# Fitting a nanobody to a helix and a strand of a UPF0102 protein

Charged side chains are awkward to cover: their tips lose water and need polar partners, while their stems prefer nonpolar neighbors. This site on the Bacteroidota UPF0102 protein SAMN05444285_12210 mixes such residues with hydrophobic ones across a helix and a strand.

Target sequence: MVSTRELGDIAEGLAQDYLRKLGYEIKATNWYHGHLELDIVAQDGNELVIVEVKARSGLRYEHPSEAVTNSKIKRIVEAADAYIIEHESELDTRFDVITVIFFQQGHELEHFKDAFYPTM

Starting nanobody: DVQLVESGGGLVQPGGSLRLSCAASGDTSNILAMGWYRQAPGKQRELVATILSDGSTYYADSVKGRFTISRDNAKNTVYLQMNSLRPEDTAVYYCNALVKKGGGLFVDYWGQGTLVTVSS

Predicted structure:
Amino acid sequence: MVSTRELGDIAEGLAQDYLRKLGYEIKATNWYHGHLELDIVAQDGNELVIVEVKARSGLRYEHPSEAVTNSKIKRIVEAADAYIIEHESELDTRFDVITVIFFQQGHELEHFKDAFYPTM
Amino acid sequence: DVQLVESGGGLVQPGGSLRLSCAASGDTSNILAMGWYRQAPGKQRELVATILSDGSTYYADSVKGRFTISRDNAKNTVYLQMNSLRPEDTAVYYCNALVKKGGGLFVDYWGQGTLVTVSS
Repeated sequence: MVSTRELGDIAEGLAQDYLRKLGYEIKATNWYHGHLELDIVAQDGNELVIVEVKARSGLRYEHPSEAVTNSKIKRIVEAADAYIIEHESELDTRFDVITVIFFQQGHELEHFKDAFYPTM
Repeated sequence: DVQLVESGGGLVQPGGSLRLSCAASGDTSNILAMGWYRQAPGKQRELVATILSDGSTYYADSVKGRFTISRDNAKNTVYLQMNSLRPEDTAVYYCNALVKKGGGLFVDYWGQGTLVTVSS
């Protein structure tokens, strides 16, 4: 029996591999700046991509962007800004969500590009 | 479904070379990437190399410059040329295919694995 924390860790690894297999460059994983955290920072061509990873067991459900609260979005945007400043990035920034859905045998992955936008 | 069959594993001395092969069969029309993972005893499975349908490649830092992935599209076969092998490369090597299922879904298919042992 796998815990919720363990599923999340497995899902993050699967998402990283998926992005690499599609030609993204992984810039950082589990990036911390104070209390701020980003799951994956990647580059897709000329875009900096901030990826939030979600893990689920069972059935697929409604659009993942609806499952990311406004509070969480604000924290992700704040963390992304800190990353951009620290690394002096000049790339346009995109925010994606990857959901990994675990079944008894295997998993499926959903990738939602431009899942949300920063709001000030 | 996609079926993957690996071959080419074996015992080799440090500094030696091996070439792994992986043939894909079944419903291969939606394969986006093929590649290789490895798993050493007591360690997590890690991505080693992948080749995308457009021919671009990814290599893990630990193998960059020593391993070369290539593809024969006519045979739906990928190869991993492993040069300058080290004891740390000892692992079971698994062929992997990333397949797009439609509707934003992606699935990994796996071979059975082939053992590579690098030892005096």

Nothing here is measured, and all structures and outcomes come from structure prediction. Numbering is sequential along each chain rather than by an antibody scheme. Substitutions are always in the nanobody, and each mutant is compared with the current lead, initially the starting design.

## CDR2 and the surrounding loops

Is predicted binding lost with T50R/L52P? Yes, it declines sharply. In the lead, T50 and L52 rest against target K21, and L52 also meets target L22. The mutant cannot be placed reliably. Arginine may repel the lysine, or proline may distort CDR2.

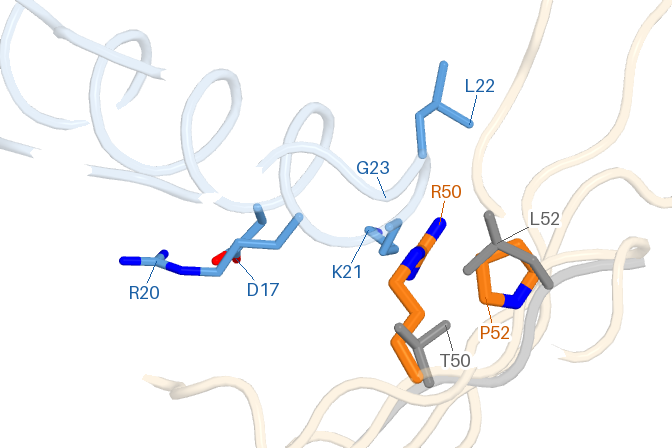
L52P/T50R on the lead's pose near target R20, K21 and L22, with old side chains gray, new ones orange and target residues blue. Throughout, dashed lines are the polar contacts of just the one model drawn; some don't hold up in repeat predictions, and the text doesn't count them.

What's the predicted binding outcome of G103Y/G104Q/D108Q? A large reduction. The glycines make little contact, but D108 forms a salt bridge with target K21 and a hydrogen bond with target H107. No dependable pose emerges. Losing that charge is a plausible cause, as is stiffening CDR3.

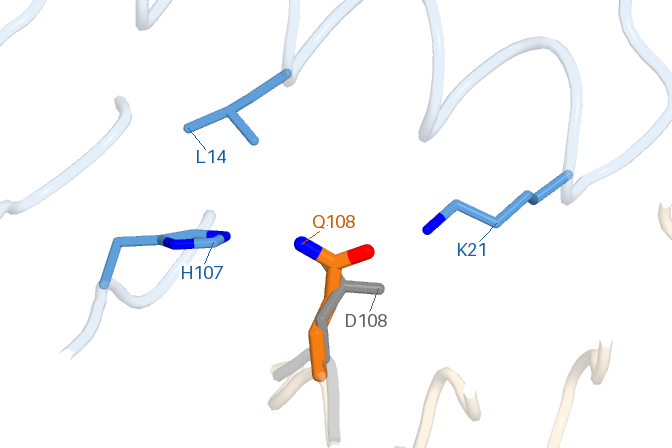
D108Q on the lead's pose, with target K21 and H107.

Claim: L52E/Y58E/L105R and the current lead are predicted to bind about equally. True or false? False; the mutant fares far worse. L52 lies against target K21 and L22, Y58 against target R20 with a hydrogen bond, and L105 against target E110. The new charges look complementary, yet the pose becomes uncertain, perhaps because they cannot replace the lost packing.

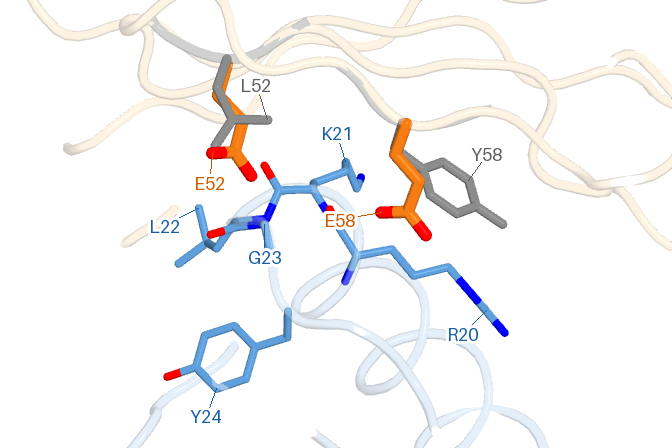
L52E/Y58E on the lead's pose, with target R20, K21 and L22.

Is predicted binding lost with L32Y/T50Q? Yes, it falls steeply. L32 in CDR1 touches target L22, and T50 touches target K21. Both replacements are larger and may crowd the helix, though the model offers no trustworthy arrangement to inspect.

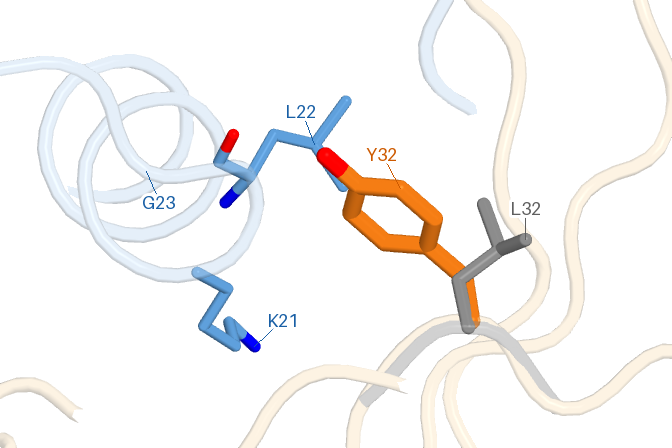
L32Y on the lead's pose, with target K21 and L22.

## CDR3 along the target strand

What's the predicted binding outcome of N30S/F106Y? An improvement, and this becomes the current lead. Neither residue at position 30 holds a lasting contact. Y106 keeps the phenylalanine's packing with target Y18 and its backbone hydrogen bond to target L109, and now also nestles against L109. That closer fit may help, although N30S could act indirectly.

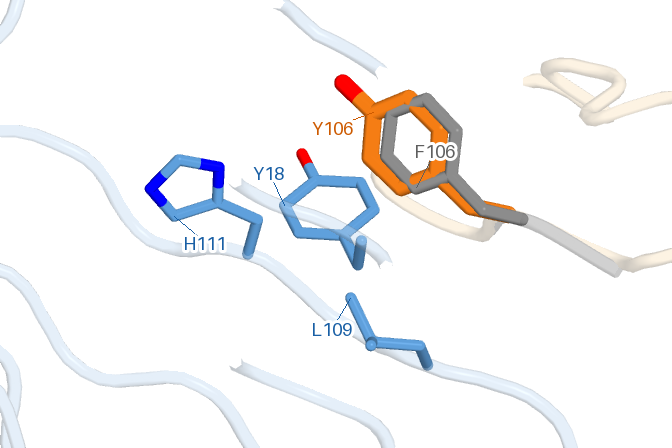
F106Y with target Y18, L109 and H111.

Claim: M34S/V107R and the current lead are predicted to bind about equally. True or false? True, so the lead stands. Position 34 stays off the interface, while R107 keeps the valine's contact with target E108 and adds a salt bridge. Around the helix, T50 gains a hydrogen bond to the target K21 backbone, but L47, L52 and Y58 lose some packing, which may offset the gains.

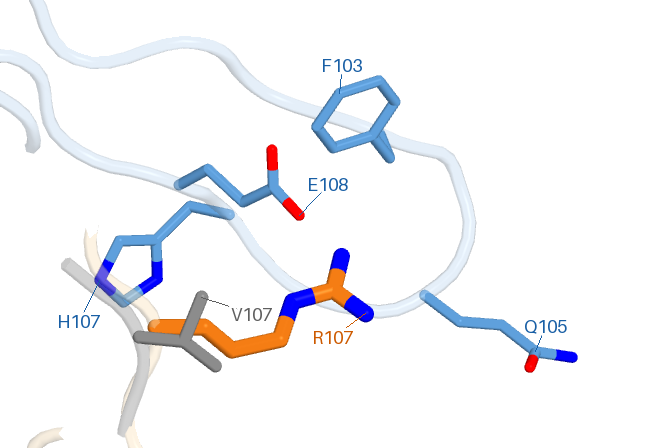
V107R with target H107 and E108.

Is predicted binding lost with L52I/G104N? No, it's gained, and both substitutions carry forward. I52 meets target K21 and L22 as leucine does. G104 only grazes the strand, whereas N104 forms a backbone hydrogen bond with target H111 and lies against H111 and F112. Extended backbone pairing is the likelier explanation.

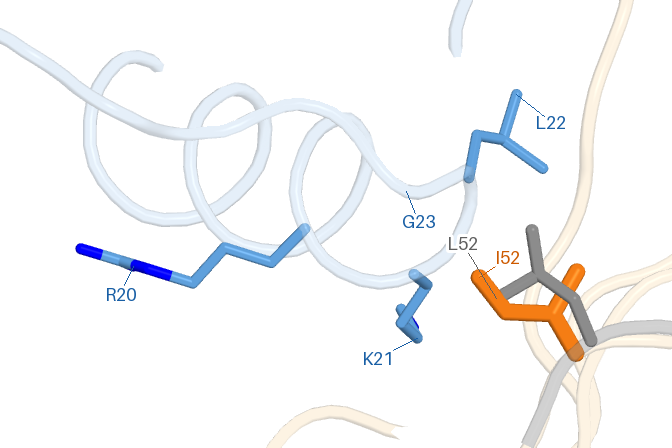
L52I with target K21 and L22.

What's the predicted binding outcome of N96R/Y106F? A large reduction, with no credible pose. N96 hydrogen-bonds to target K21, and Y106 sits against target Y18 and H111. Since the starting design accommodates F106, suspicion falls mainly on placing a long, positive arginine beside the lysine.

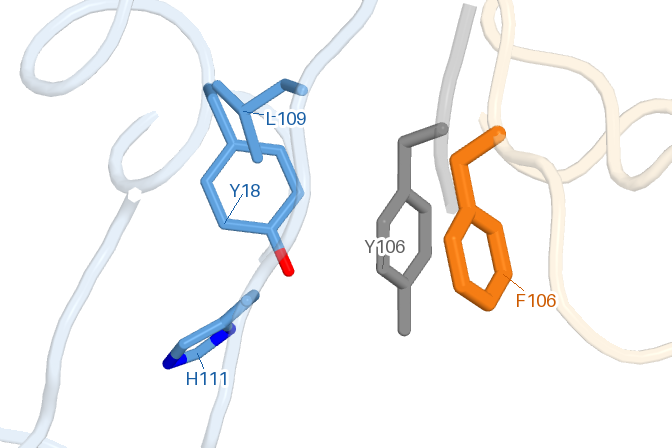
Y106F on the lead's pose, with target Y18, L109 and H111.

Claim: I52A/D54N/V107R and the current lead are predicted to bind about equally. True or false? False; the mutant does better and takes over as lead. A52 gives up target L22 and only brushes target K21, position 54 stays clear, and R107 again forms a salt bridge with target E108. Y37, L47 and L98 now close around target K21. A smaller residue 52 may let the helix settle, but the three contributions cannot be separated.

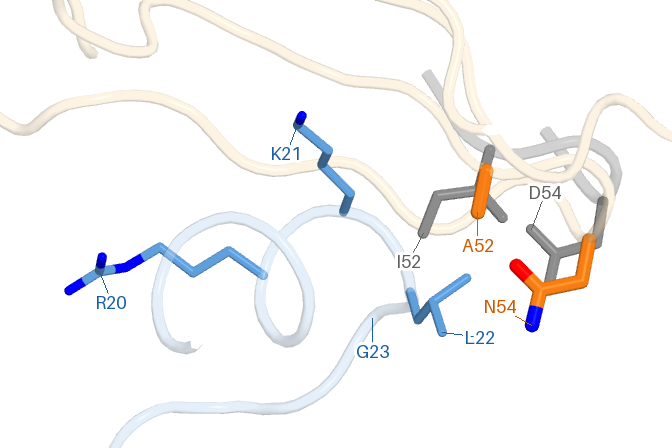
I52A/D54N with target R20, K21 and L22.

Is predicted binding lost with Y106F/R107E? Yes, it drops greatly. The pose shifts, both positions leave the target, and Y37, L47 and L98 lose their packing with target K21. Glutamate at 107 would face target E108, so repulsion is a reasonable inference, possibly compounded by Y106F.

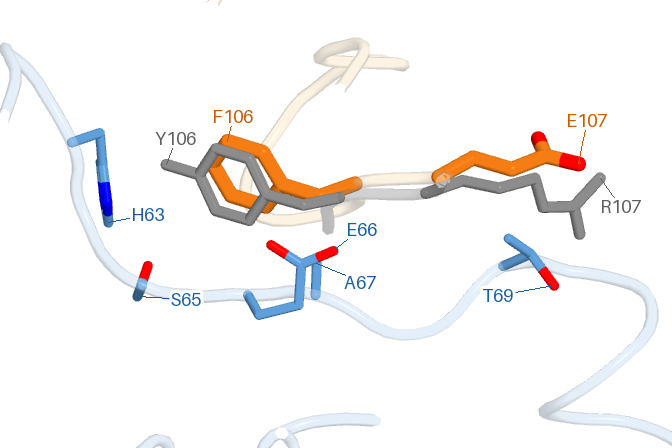
Y106F/R107E, with the previous binder laid onto the new pose near target H63, S65 and E66.

## Where the helix meets the strand

What's the predicted binding outcome of L98Y/N104W? A large reduction. L98 fits among target Y18, K21 and L22, while N104 lies along target H111 and F112. Either new ring could be too bulky, and the mutant's placement is too uncertain to say which.

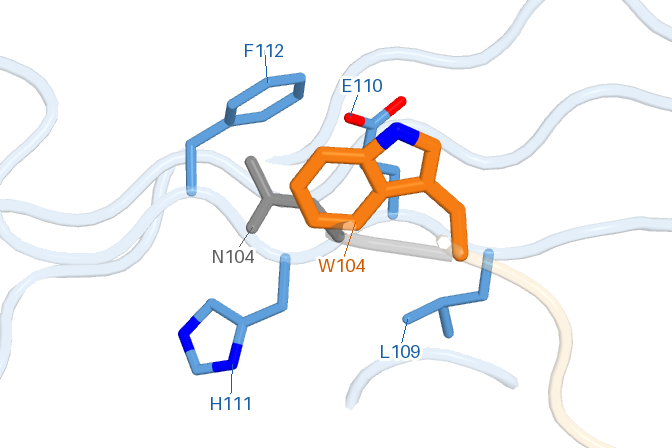
N104W with target E110, H111 and F112.

Claim: S56T/N104L/Y106S and the current lead are predicted to bind about equally. True or false? True, and the lead is retained. T56, like serine, skims target G23. L104 touches target E110 and F112, and S106 loses the tyrosine's packing. Their backbone hydrogen bonds to target H111 and L109 survive, suggesting that this pairing supplies much of the grip.

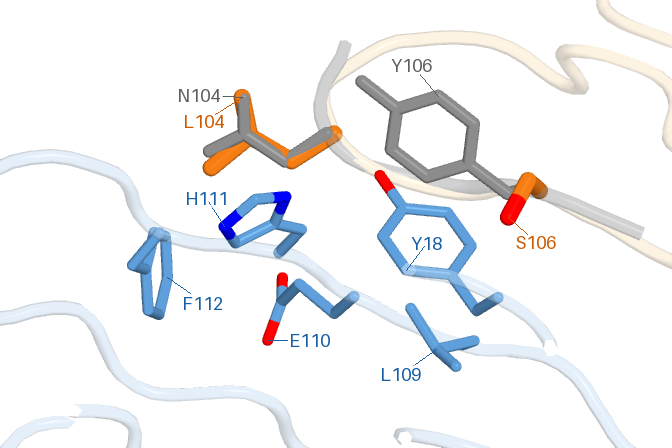
N104L/Y106S with target Y18, L109, H111 and F112.

Is predicted binding lost with Y58R/N96H/Y106F? Yes, it declines severely, leaving no convincing pose. Y58R sets a positive charge beside target R20, N96H alters a hydrogen-bond partner of target K21, and Y106F removes a hydroxyl near the strand. The first two seem likelier to be disruptive.

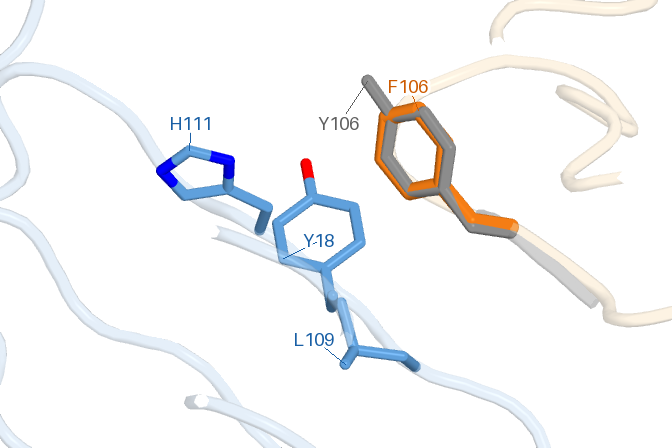
Y106F with target Y18, L109 and H111.

What's the predicted binding outcome of Y58Q/D108N? A large reduction, with the binder's position unresolved. Glutamine lacks the ring that covers target R20. Asparagine keeps the shape of D108 but cannot form its salt bridge with target K21. Either loss could be responsible.

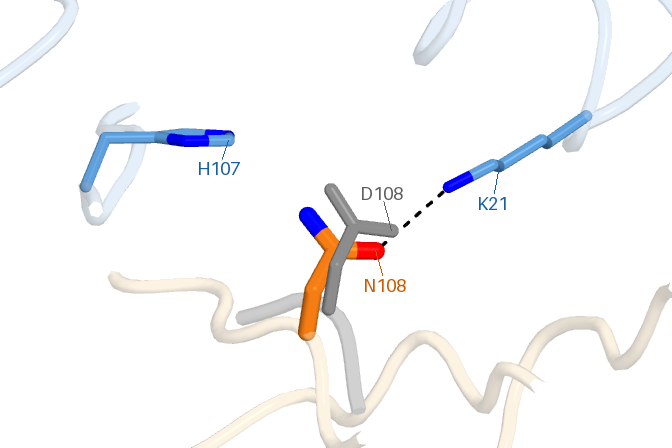
D108N with target K21 and H107.

## The rim and center of the site

Claim: S56A/Y58W/L105A and the current lead are predicted to bind about equally. True or false? True, so nothing carries forward. A56 loses a faint contact with target G23, and A105 touches target E108 instead of E110. W58 still lies against target R20, suggesting that either aromatic ring can serve.

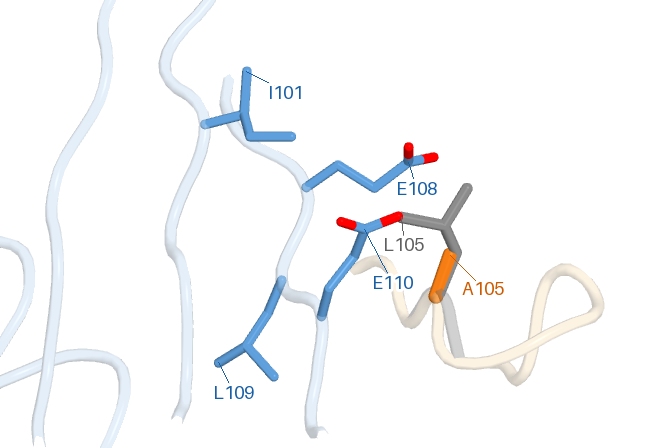
L105A with target E108, L109 and E110.

Is predicted binding lost with A52D/R107Y? No, it's preserved, and the lead is unchanged. D52 makes only glancing contact with target K21, L22 and G23. Y107 trades the salt bridge for packing against target H107 and E108, so a positive charge here appears optional.

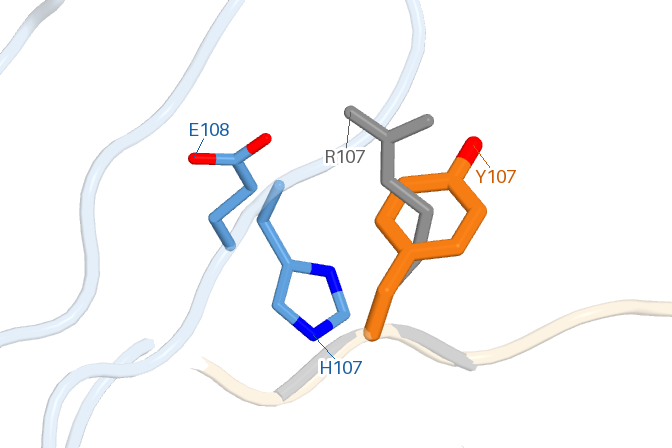
R107Y with target H107 and E108.

What's the predicted binding outcome of L98F/Y106N? A large reduction. F98 keeps target Y18 and K21 but loses L22. N106 retains its backbone bond to target L109 and adds another hydrogen bond there, but sheds the ring's packing. Because S106 also loses that packing in a tolerated mutant, a poor fit at 98 is the stronger suspect.

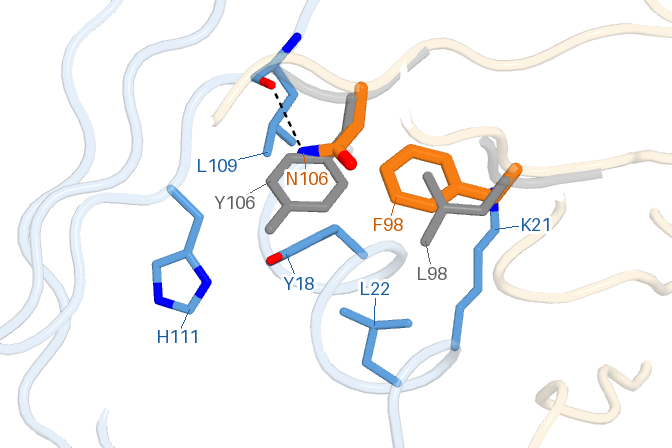
Y106N/L98F with target Y18, K21, L22 and L109.

Claim: T50D/N96Y/L98S and the current lead are predicted to bind about equally. True or false? False; the mutant is far worse and has no reliable pose. All three original residues contact target K21. Aspartate offers a countercharge, but tyrosine may crowd the lysine, and serine removes hydrophobic cover from target Y18 and L22.

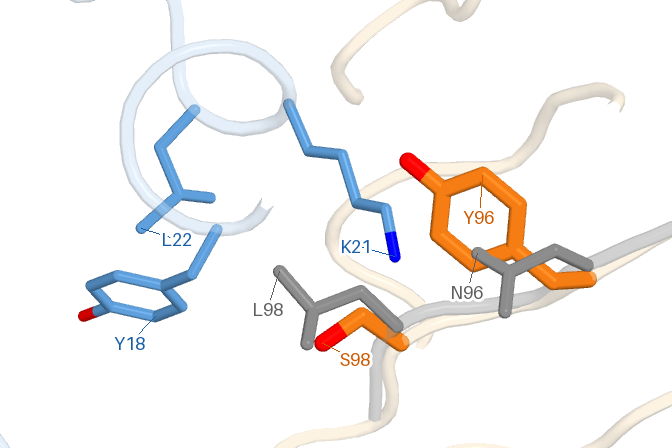
L98S/N96Y on the lead's pose, with target Y18, K21 and L22.

## The whole interface

The best design carries N30S/L52A/D54N/G104N/F106Y/V107R. It has a confidently modelled interface and is predicted to bind far better than the start.

Final nanobody: DVQLVESGGGLVQPGGSLRLSCAASGDTSSILAMGWYRQAPGKQRELVATIASNGSTYYADSVKGRFTISRDNAKNTVYLQMNSLRPEDTAVYYCNALVKKGGNLYRDYWGQGTLVTVSS

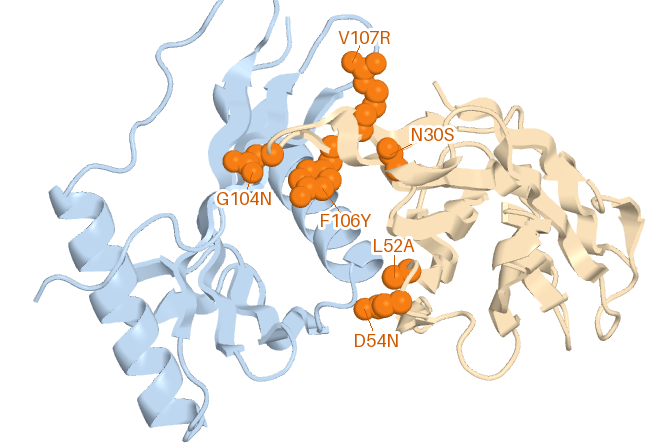
The final complex, with the target pale blue, the binder pale orange and side chains that differ from the start as orange spheres.

Every mutant combines substitutions, so preferences at single positions are inferences. On the helix, the predictions favor enclosing target K21 with polar partners at Y37, N96 and D108, and with close packing from A33, L47, T50 and L98. They also favor leucines at 32 and 98 against target L22, and an aromatic residue at 58 against target R20. Position 52 can be small.

Along the strand, they favor backbone hydrogen bonds from binder 104 and 106 to target H111 and L109. Side chains have more latitude here: asparagine or leucine at 104, leucine or alanine at 105, tyrosine or serine at 106, and arginine or tyrosine at 107.

The predictions argue against neutralizing D108, enlarging T50 or N96, replacing L98, removing the ring at 58, or placing an acid at 107 opposite target E108.